# Reading a Helical Minibinder Against a Cyclodeaminase/Cyclohydrolase Domain, Edit by Edit

The target was a cyclodeaminase/cyclohydrolase domain-containing protein from Streptomyces.

Target sequence: MDTAKFLSMDQGVAAVWAAGLAGFASAAGAAVGAGLAARGARVQLLQQSELDKRSREEERRRQHDEWRRQNCLTFQAKLGEAIDALDELIYTLSDGQQASEARDKLRKAEGAVLRGHYDLVVVCEVAELERISGTALRLLEQALFAIDALRRDPLHVTNPDSPLNQHWLDQRRGLLGAYEMFSKALPQVLSAS

Starting binder: MTPNSAYLQWSVGKIERQKASGELSEAQARKKMKFILNLLAKEYKGMGDEETEREIADLLRRL

Predicted starting complex, target first:
């Protein structure tokens, strides 16, 4: 009898304590779970921030590599156009035609090579290409000086024994060599990205 | 055309595009091509580039 009443009171007290402990354990579990979730969310946000930072750095590098590639290809194209303008001027002189239009085209082409060299130096970051582009620009200037001397007396253009014609051909060969050197160095830059 | 002659490839391609666009007539393009190829043959011979010189000879033959 006292055992049945004692067990009934003990069950009631135990139920209150069990409900209280269950309530406290649920609240503590929720607080621990919220704390772990917050910490996990913070770690996840830091990882995502690091991944985003890496992604932005990779995109900036890709854009810079593309800009470098485009400037190098542009310089090559402008140098090729300048050599073609020289060839067109020589062709015009050998055909006995007036050269004023060809000379104006050549002047513009020289300006484009000069601008292309400066743009390349700013962005290229490859010393070999910068050096070759500078050499090509100097050789272009020398070729322009040589063709101006040749243009003053067009009879030299068709005379293979003319010292002026030989000097012009030597300068042009040097310039073409610089073009080929630049072109051979390009794959190092184009493939490195 | 070999990779060793970037200028030859570029120069020939330019004249062909000028012909295709109508900037040069067929006769003008042929005359300019013959002049340029003969000039380049001398240049590459002077540089010792026999392979490019042979390619130019083949191009001249097809004109």
């Amino acid at each position: 009898m006292d055992t049945a009443k004692f067990l009934s009171m003990d069950q009631g007290v135990a139920a209150v304590w069990a409900a209280g402990l269950a309530g406290f354990a649920s609240a503590a579990g929720a607080a621990v779970g919220a704390g772990l979730a917050a910490r996990g969310a913070r770690v996840q946000l830091l990882q995502q921030s690091e991944l985003d930072k890496r992604s932005r750095e990779e995109e900036r590098r890709r854009q810079h590599d593309e800009w470098r590639r485009q400037n190098c290809l542009t310089f090559q194209a402008k140098l090729g156009e300048a050599i073609d303008a020289l060839d067109e001027l020589i062709y015009t002189l050998s055909d006995g035609q007036q050269a004023s239009e060809a000379r104006d085209k050549l002047r513009k082409a020289e300006g484009a090579v000069l601008r292309g060299h400066y743009d390349l130096v700013v962005v290229c970051e490859v010393a070999e290409l910068e050096r070759i582009s500078g050499t090509a620009l100097r050789l272009l200037e020398q070729a322009l000086f040589a063709i101006d001397a040749l243009r003053r007396d067009p009879l030299h253009v068709t005379n293979p024994d003319s010292p002026l014609n030989q000097h012009w051909l030597d300068q042009r060969r040097g310039l073409l060599g610089a073009y080929e050197m630049f072109s051979k160095a390009l794959p190092q830059v184009l493939s490195a990205s | 055309m070999t990779p060793n002659s970037a200028y030859l490839q570029w120069s020939v391609g330019k004249i062909e595009r000028q012909k295709a666009s109508g900037e040069l007539s067929e006769a003008q393009a042929r005359k300019k091509m013959k002049f340029i190829l003969n000039l380049l043959a001398k240049e590459y011979k002077g540089m010792g580039d026999e392979e490019t010189e042979r390619e130019i000879a083949d191009l001249l033959r097809r004109l």

All structures and outcomes below were computed, not measured, and real binding may differ.

## 1. F35N

Engagement of the target by the F35N mutant was predicted to persist essentially unchanged, so the starting design stayed on as the template. The edit replaced a large aromatic side chain in the binder's helix 2 with a small polar one. Neither the template nor the mutant had a binding pose that could be trusted, so no contact could be assigned to F35 or to N35. The result therefore said little about what this position prefers.

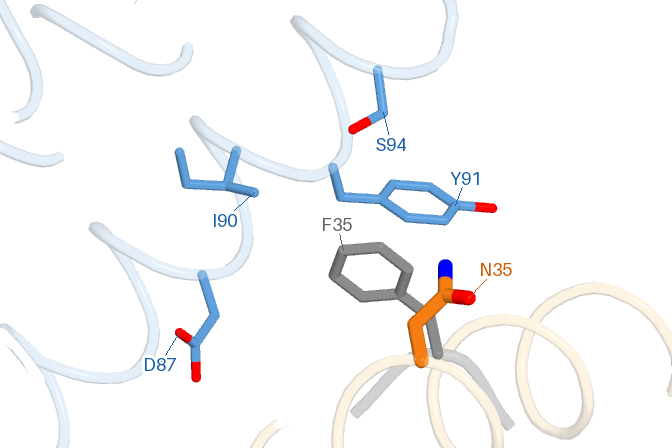
Close-up of F35N, with the old side chain in gray, the new one in orange and target residues D87, I90, Y91 and S94 in blue. Throughout, dashed lines are the polar contacts of just the one model drawn; a bond that most other predictions lack is treated as absent in the text.

## 2. E43A

The E43A mutant's engagement with the target likely intensified, and it became the new template. The edit, in helix 2, exchanged a negatively charged side chain for a small, uncharged one. The old model gave no reliable contacts for E43, whereas in the new one A43 rested against target R173. Without a trustworthy "before", the contacts could not explain the gain. Losing a charge that might have attracted R173 certainly did not account for it in any simple way.

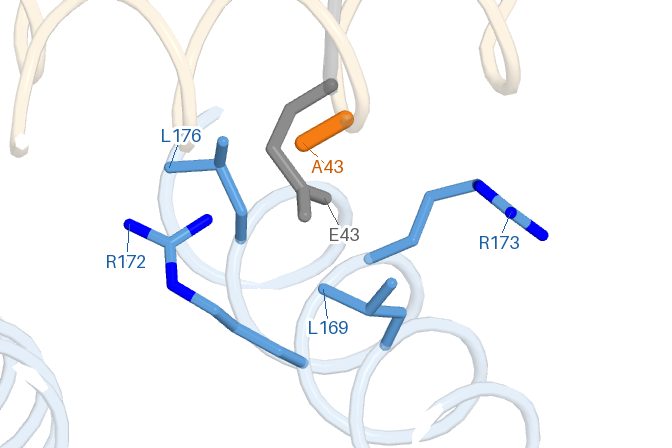
Close-up of E43A, with target residues L169, R172, R173 and L176.

## 3. M47E

The binder with M47E was predicted to fall far short of the template, which was kept. In the template, M47 of helix 2 lay against target R173 and G177. With glutamate there, the model no longer offered a dependable pose, so the contacts of E47 could not be read. A plausible reason is that a charged side chain replaced a nonpolar one at a packing position, even with an arginine nearby.

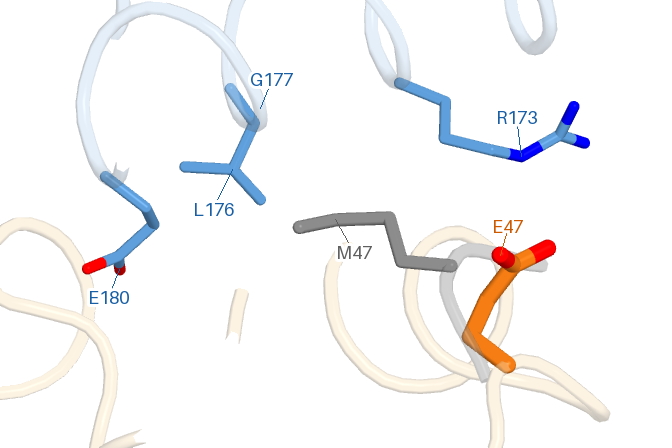
Close-up of M47E, laid onto the earlier design's pose, with target residues R173, L176, G177 and E180.

## 4. M47P

Engagement of the target by the M47P mutant was predicted to wane, and the template did not change. M47's packing against target R173 and G177 disappeared, and P47 made no lasting contact of its own. Binder Y44 also lost its packing on target L176. There were gains elsewhere: the backbone of L39 hydrogen-bonded to R172, L40 packed on L176, and K42 packed on L169. These did not rescue the prediction. Proline generally disfavors the interior of a helix, which may have contributed.

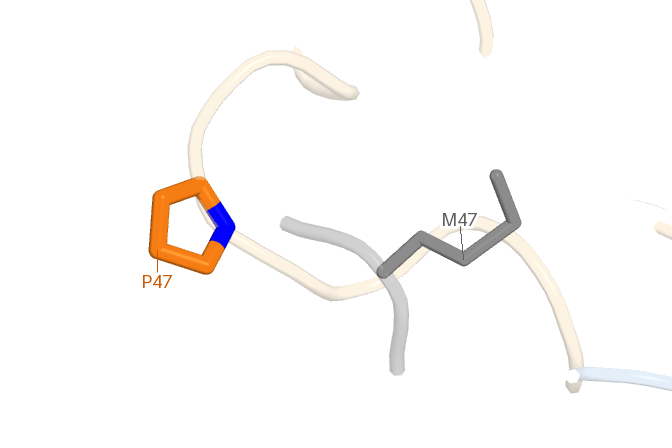
Close-up of M47P, with the old binder laid onto the new pose; no target residue was close enough to be drawn.

## 5. F35L + Y44E

The F35L + Y44E mutant's engagement with the target likely faded by a large margin, leaving the template in place. Both edits were in helix 2. In the template, F35 packed against target I90, Y91 and S94, while Y44 packed on L176 and E180 and hydrogen-bonded to E180. The mutant had no pose firm enough to assign contacts to either new residue. Placing glutamate near the target's own E180 probably introduced charge repulsion, but the two edits came together, so the loss could not be divided between them.

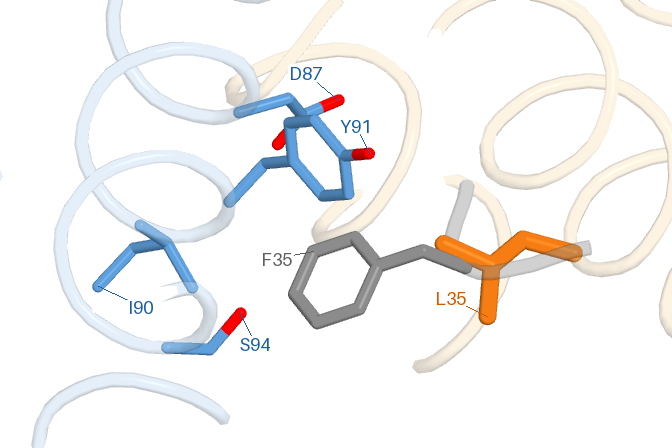
Close-up of F35L, laid onto the earlier design's pose, with target residues D87, I90, Y91 and S94.

## 6. M47V

The binder with M47V was predicted to underperform the template, which was retained. Valine kept the nonpolar character of M47 but was shorter and branched close to the backbone. The template's packing on target R173 and G177 could not be confirmed for V47, because the new pose was unreliable. The shorter side chain may simply have reached the target less well; being nonpolar was apparently not enough.

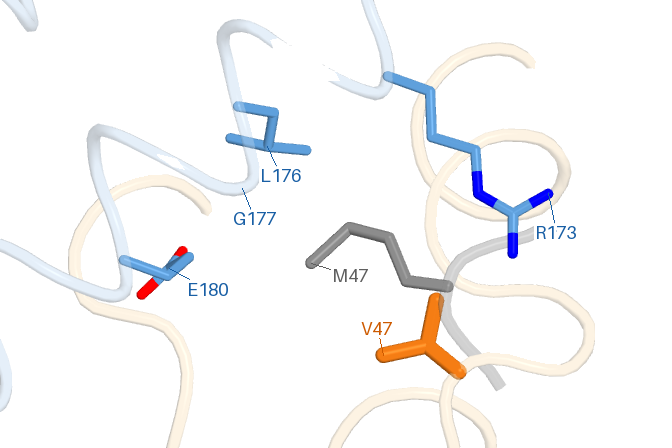
Close-up of M47V, with target residues R173, L176, G177 and E180.

## 7. L39K

Engagement of the target by the L39K mutant was predicted to wane severely, so the template stood. L39, in helix 2, had packed against target D87 and R172. Lysine brought length and a positive charge, and the model lost its dependable pose, leaving no readable contacts for K39. The likely problem was a charged side chain where a nonpolar one had packed: D87 could in principle attract lysine, but R172 carries the same charge.

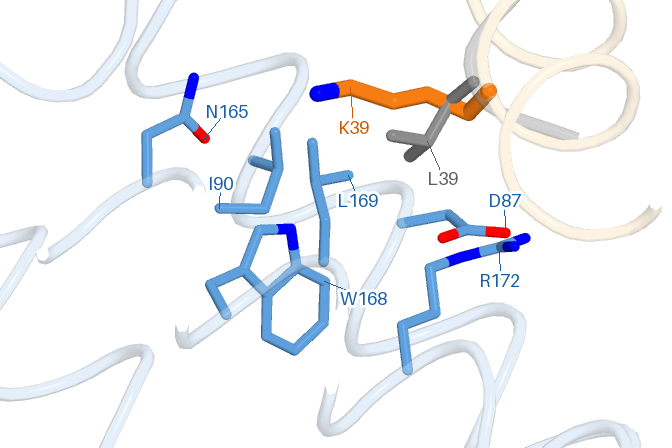
Close-up of L39K, with target residues D87, I90, N165, W168, L169 and R172.

## 8. Y7F + W10N

The Y7F + W10N mutant's engagement with the target likely intensified, and it replaced the template. Both edits were in helix 1. Y7 had packed on target G80, I83, L176 and Y179, with side-chain hydrogen bonds to D87 and to the backbone of D84; its own backbone also bonded to E180. F7 kept the packing but lost all three hydrogen bonds. W10 had packed on G80, E81 and D84, whereas N10 held no lasting contact.

Elsewhere, K42 gained packing on L169 and the backbone of K45 bonded to R173. The backbone bond from A6 to E180 was lost, as was packing by K14 on D84 and K31 on Y91. The tally of contacts did not explain the improvement, and neither edit could be credited alone.

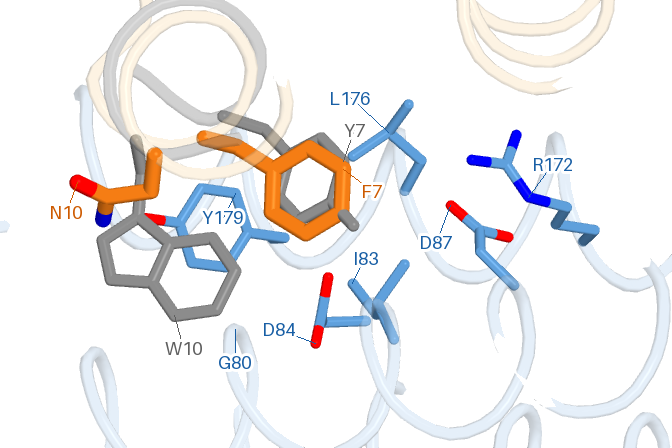
Close-up of Y7F + W10N, with target residues G80, I83, D84, D87, R172, L176 and Y179.

## 9. L40N + K42A

The binder with L40N + K42A was predicted to outbind the template by a large margin, and it became the new template. In helix 2, L40 had only grazed target D87, R172 and L176; N40 instead formed a hydrogen bond to R172. K42 had packed on L169, a contact that A42 did not maintain. M47 gained packing on E180, while K45 lost its backbone bond to R173. The new polar contact at R172 may have helped, but the edits were not separated, so the share of each remained unknown.

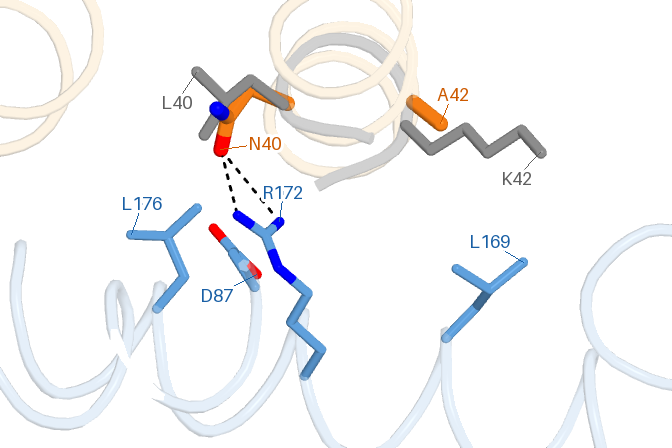
Close-up of L40N + K42A, with target residues D87, L169, R172 and L176.

## 10. A6H + A43K

Engagement of the target by the A6H + A43K mutant was predicted to wane severely, and the template was kept. A6 in helix 1 had lightly touched target Y179, and A43 in helix 2 had lightly touched R172, R173 and L176. Neither H6 nor K43 held a stable contact. P3 gained packing on S183, but S5 lost its hydrogen bond to E180, and Y44 lost both its packing on L176 and its bond to E180. Lysine near two target arginines probably met like-charge repulsion, though A6H may also have contributed.

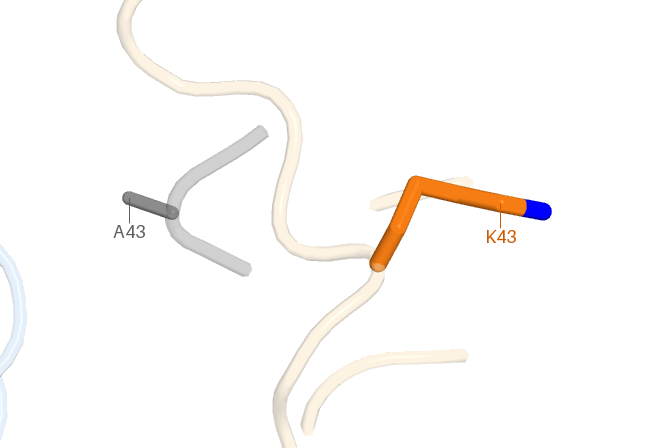
Close-up of A43K, with the old binder laid onto the new pose; no target residue was close enough to be drawn.

## 11. K31R + Y44W

The K31R + Y44W mutant's engagement with the target likely faded by a large margin, so the template remained. In helix 2, R31 preserved the salt bridge that K31 had made with target D95. The visible change was at position 44: Y44 had packed on L176 and E180 and hydrogen-bonded to E180, but W44 only skimmed both residues. S5 lost its bond to E180 and M47 its packing on G177. New contacts from P3 to S183 and K184, and from N4 to E180, did not compensate. Tryptophan's greater bulk may have suited the site poorly, but the edits were tested together.

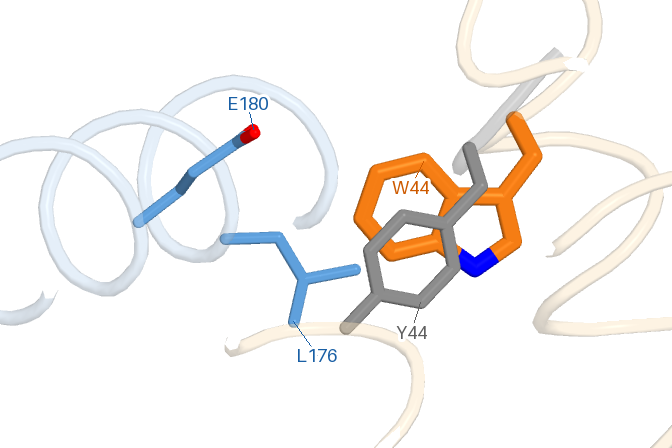
Close-up of Y44W, with target residues L176 and E180.

## 12. K31L + F35Q

The binder with K31L + F35Q was predicted to underperform the template by a wide margin, and it was not carried forward. K31's salt bridge with target D95 vanished, since leucine has no charge to offer. F35 had packed on I90, Y91 and S94; Q35 kept only Y91, through packing and a hydrogen bond from its own backbone. Nearby, K32 lost its salt bridge with E88 and its packing on Y91, and I36 lost its packing on D87. The joint result did not show which edit mattered more.

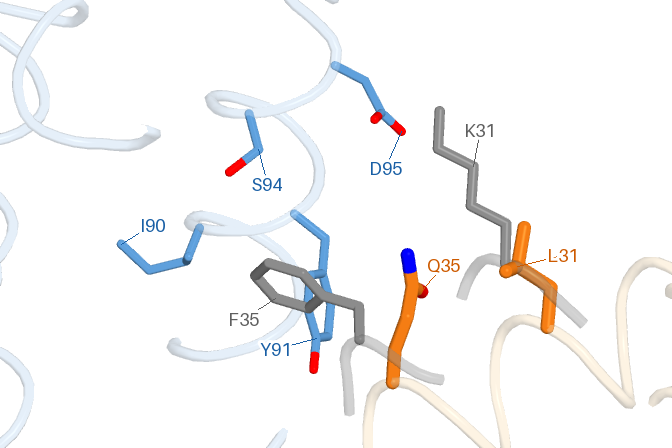
Close-up of K31L + F35Q, with target residues I90, Y91, S94 and D95.

## 13. M47L

Engagement of the target by the M47L mutant was predicted to persist essentially unchanged, and the template was kept. M47 now packed on target R173, L176, G177 and E180; L47 retained all but E180. Leucine is also nonpolar and of similar size, which probably explains why it was tolerated where glutamate, proline and valine had not been.

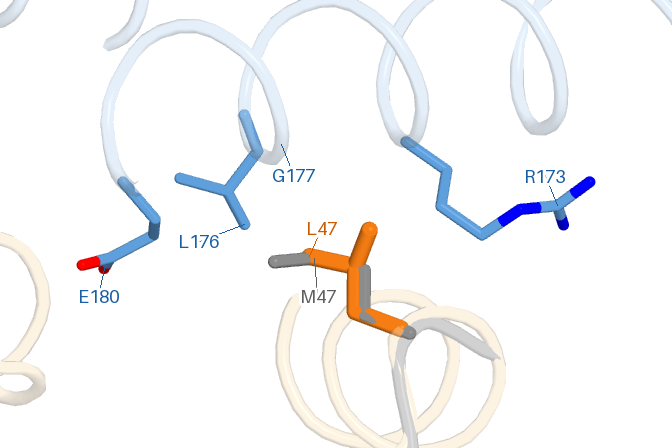
Close-up of M47L, with target residues R173, L176, G177 and E180.

## 14. K32P

The K32P mutant's engagement with the target likely faded by a large margin, leaving the template unchanged. K32, in helix 2, had formed a salt bridge with target E88 and packed on Y91. P32 kept the packing but could not keep the salt bridge, because proline carries no side-chain charge. K31 gained packing on Y91, while K14 lost its salt bridge with D84 and M47 its packing on E180.

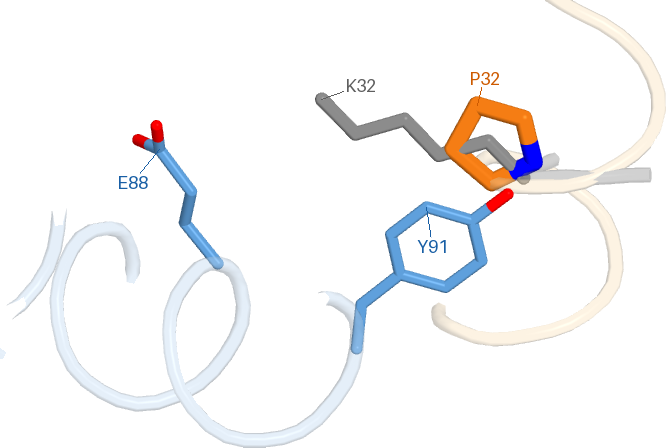
Close-up of K32P, with target residues E88 and Y91.

## 15. S5N + M47H

The binder with S5N + M47H was predicted to underperform the template, which stayed in place. N5, in the loop before helix 1, preserved the hydrogen bond that S5 had made to target E180. In helix 2, M47's packing on R173, L176, G177 and E180 shrank to a light touch on R173 and G177. The backbone of L39 gained a hydrogen bond to R172. Histidine's more polar ring was probably a weaker packing partner than methionine, although S5N could not be ruled out as a contributor.

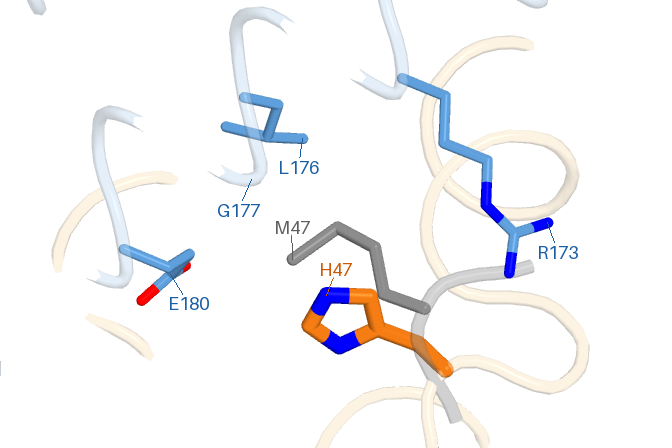
Close-up of M47H, with target residues R173, L176, G177 and E180.

## 16. L39K, on the newer template

Engagement of the target by the L39K mutant was predicted to wane severely, and the template was retained. This was the edit from section 7, now in a changed background. L39 had packed on target D87 and R172; K39 gave that up for a hydrogen bond to N165. P3 gained packing on S183, N4 a bond to E180 and F7 packing on D84. However, S5 lost its bond to E180, and Y44 lost both its bond to and its packing on E180. One new polar contact apparently did not repay the lost nonpolar packing.

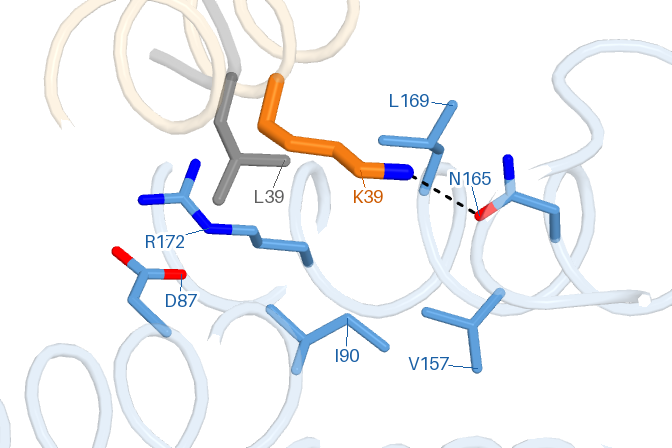
Close-up of L39K on the newer template, with target residues D87, I90, V157, N165, L169 and R172.

## 17. L39Y

The L39Y mutant's engagement with the target likely faded by a large margin, so the template again stood. Y39 made more contacts than L39, packing on target I90, W168, L169 and R172 and hydrogen-bonding to W168, but it lost D87. The gains at P3, N4 and F7 matched those in the previous mutant. S5 and Y44 lost their hydrogen bonds to E180, and I36 its packing on D87. Tyrosine's larger size may have disturbed these neighbors; its own contacts did not account for the decline.

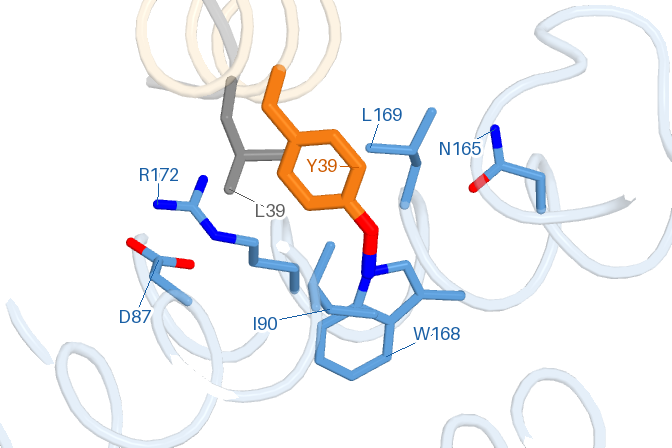
Close-up of L39Y, with target residues D87, I90, N165, W168, L169 and R172.

## The final design

The best design was the L40N + K42A mutant, which also carried E43A, Y7F and W10N. It was predicted to engage the target far better than the starting binder, with a confidently modelled interface.

Final binder: MTPNSAFLQNSVGKIERQKASGELSEAQARKKMKFILNLNAAAYKGMGDEETEREIADLLRRL

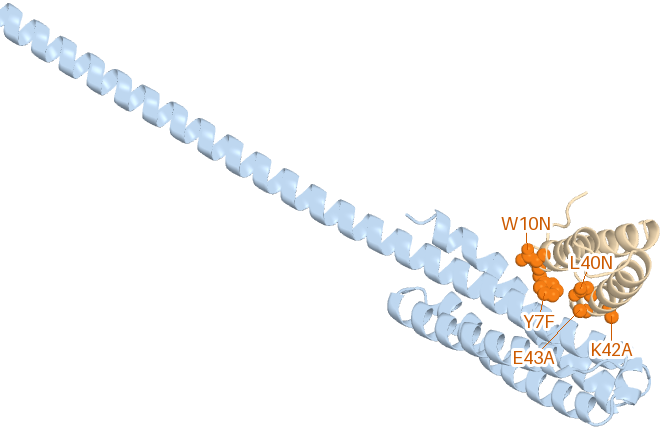
The whole final complex, with the target in pale blue, the binder in pale orange and the side chains that differ from the start as orange spheres.

## What this target wants from a binder

The predictions favor a helix 2 that combines nonpolar packing with well-placed charge. At position 39, they favor leucine against target D87 and R172; lysine and tyrosine both fared far worse, even when they found new partners. At 47, they favor a nonpolar side chain of methionine or leucine size near R173, L176 and G177. Valine, proline and glutamate all fared worse there, as did histidine when paired with S5N.

Phenylalanine at 35 appears suited to I90, Y91 and S94, and tyrosine at 44 to L176 and E180. The evidence for both is less direct, because their damaging replacements came in pairs, and F35N was tested before any reliable pose existed.

The target's acidic residues favor positive partners: K32 with E88, K31 with D95 and K14 with D84. Only K32 was tested by a single edit, and that edit also introduced a proline into a helix. Arginine at 31 kept its salt bridge, so lysine may not be essential there.

Near R172 and R173, the predictions favor a small, uncharged residue at 43 and are compatible with asparagine at 40. Phenylalanine at 7 can pack on I83, L176 and Y179 without tyrosine's hydrogen bonds. The separate benefits of Y7F, W10N, L40N and K42A remain unresolved.

What the predictions advise against is charge at the nonpolar packing positions, proline within helix 2, and extra bulk at 39. They also caution against counting contacts: one improved mutant lost several, and L39Y gained some yet fared far worse.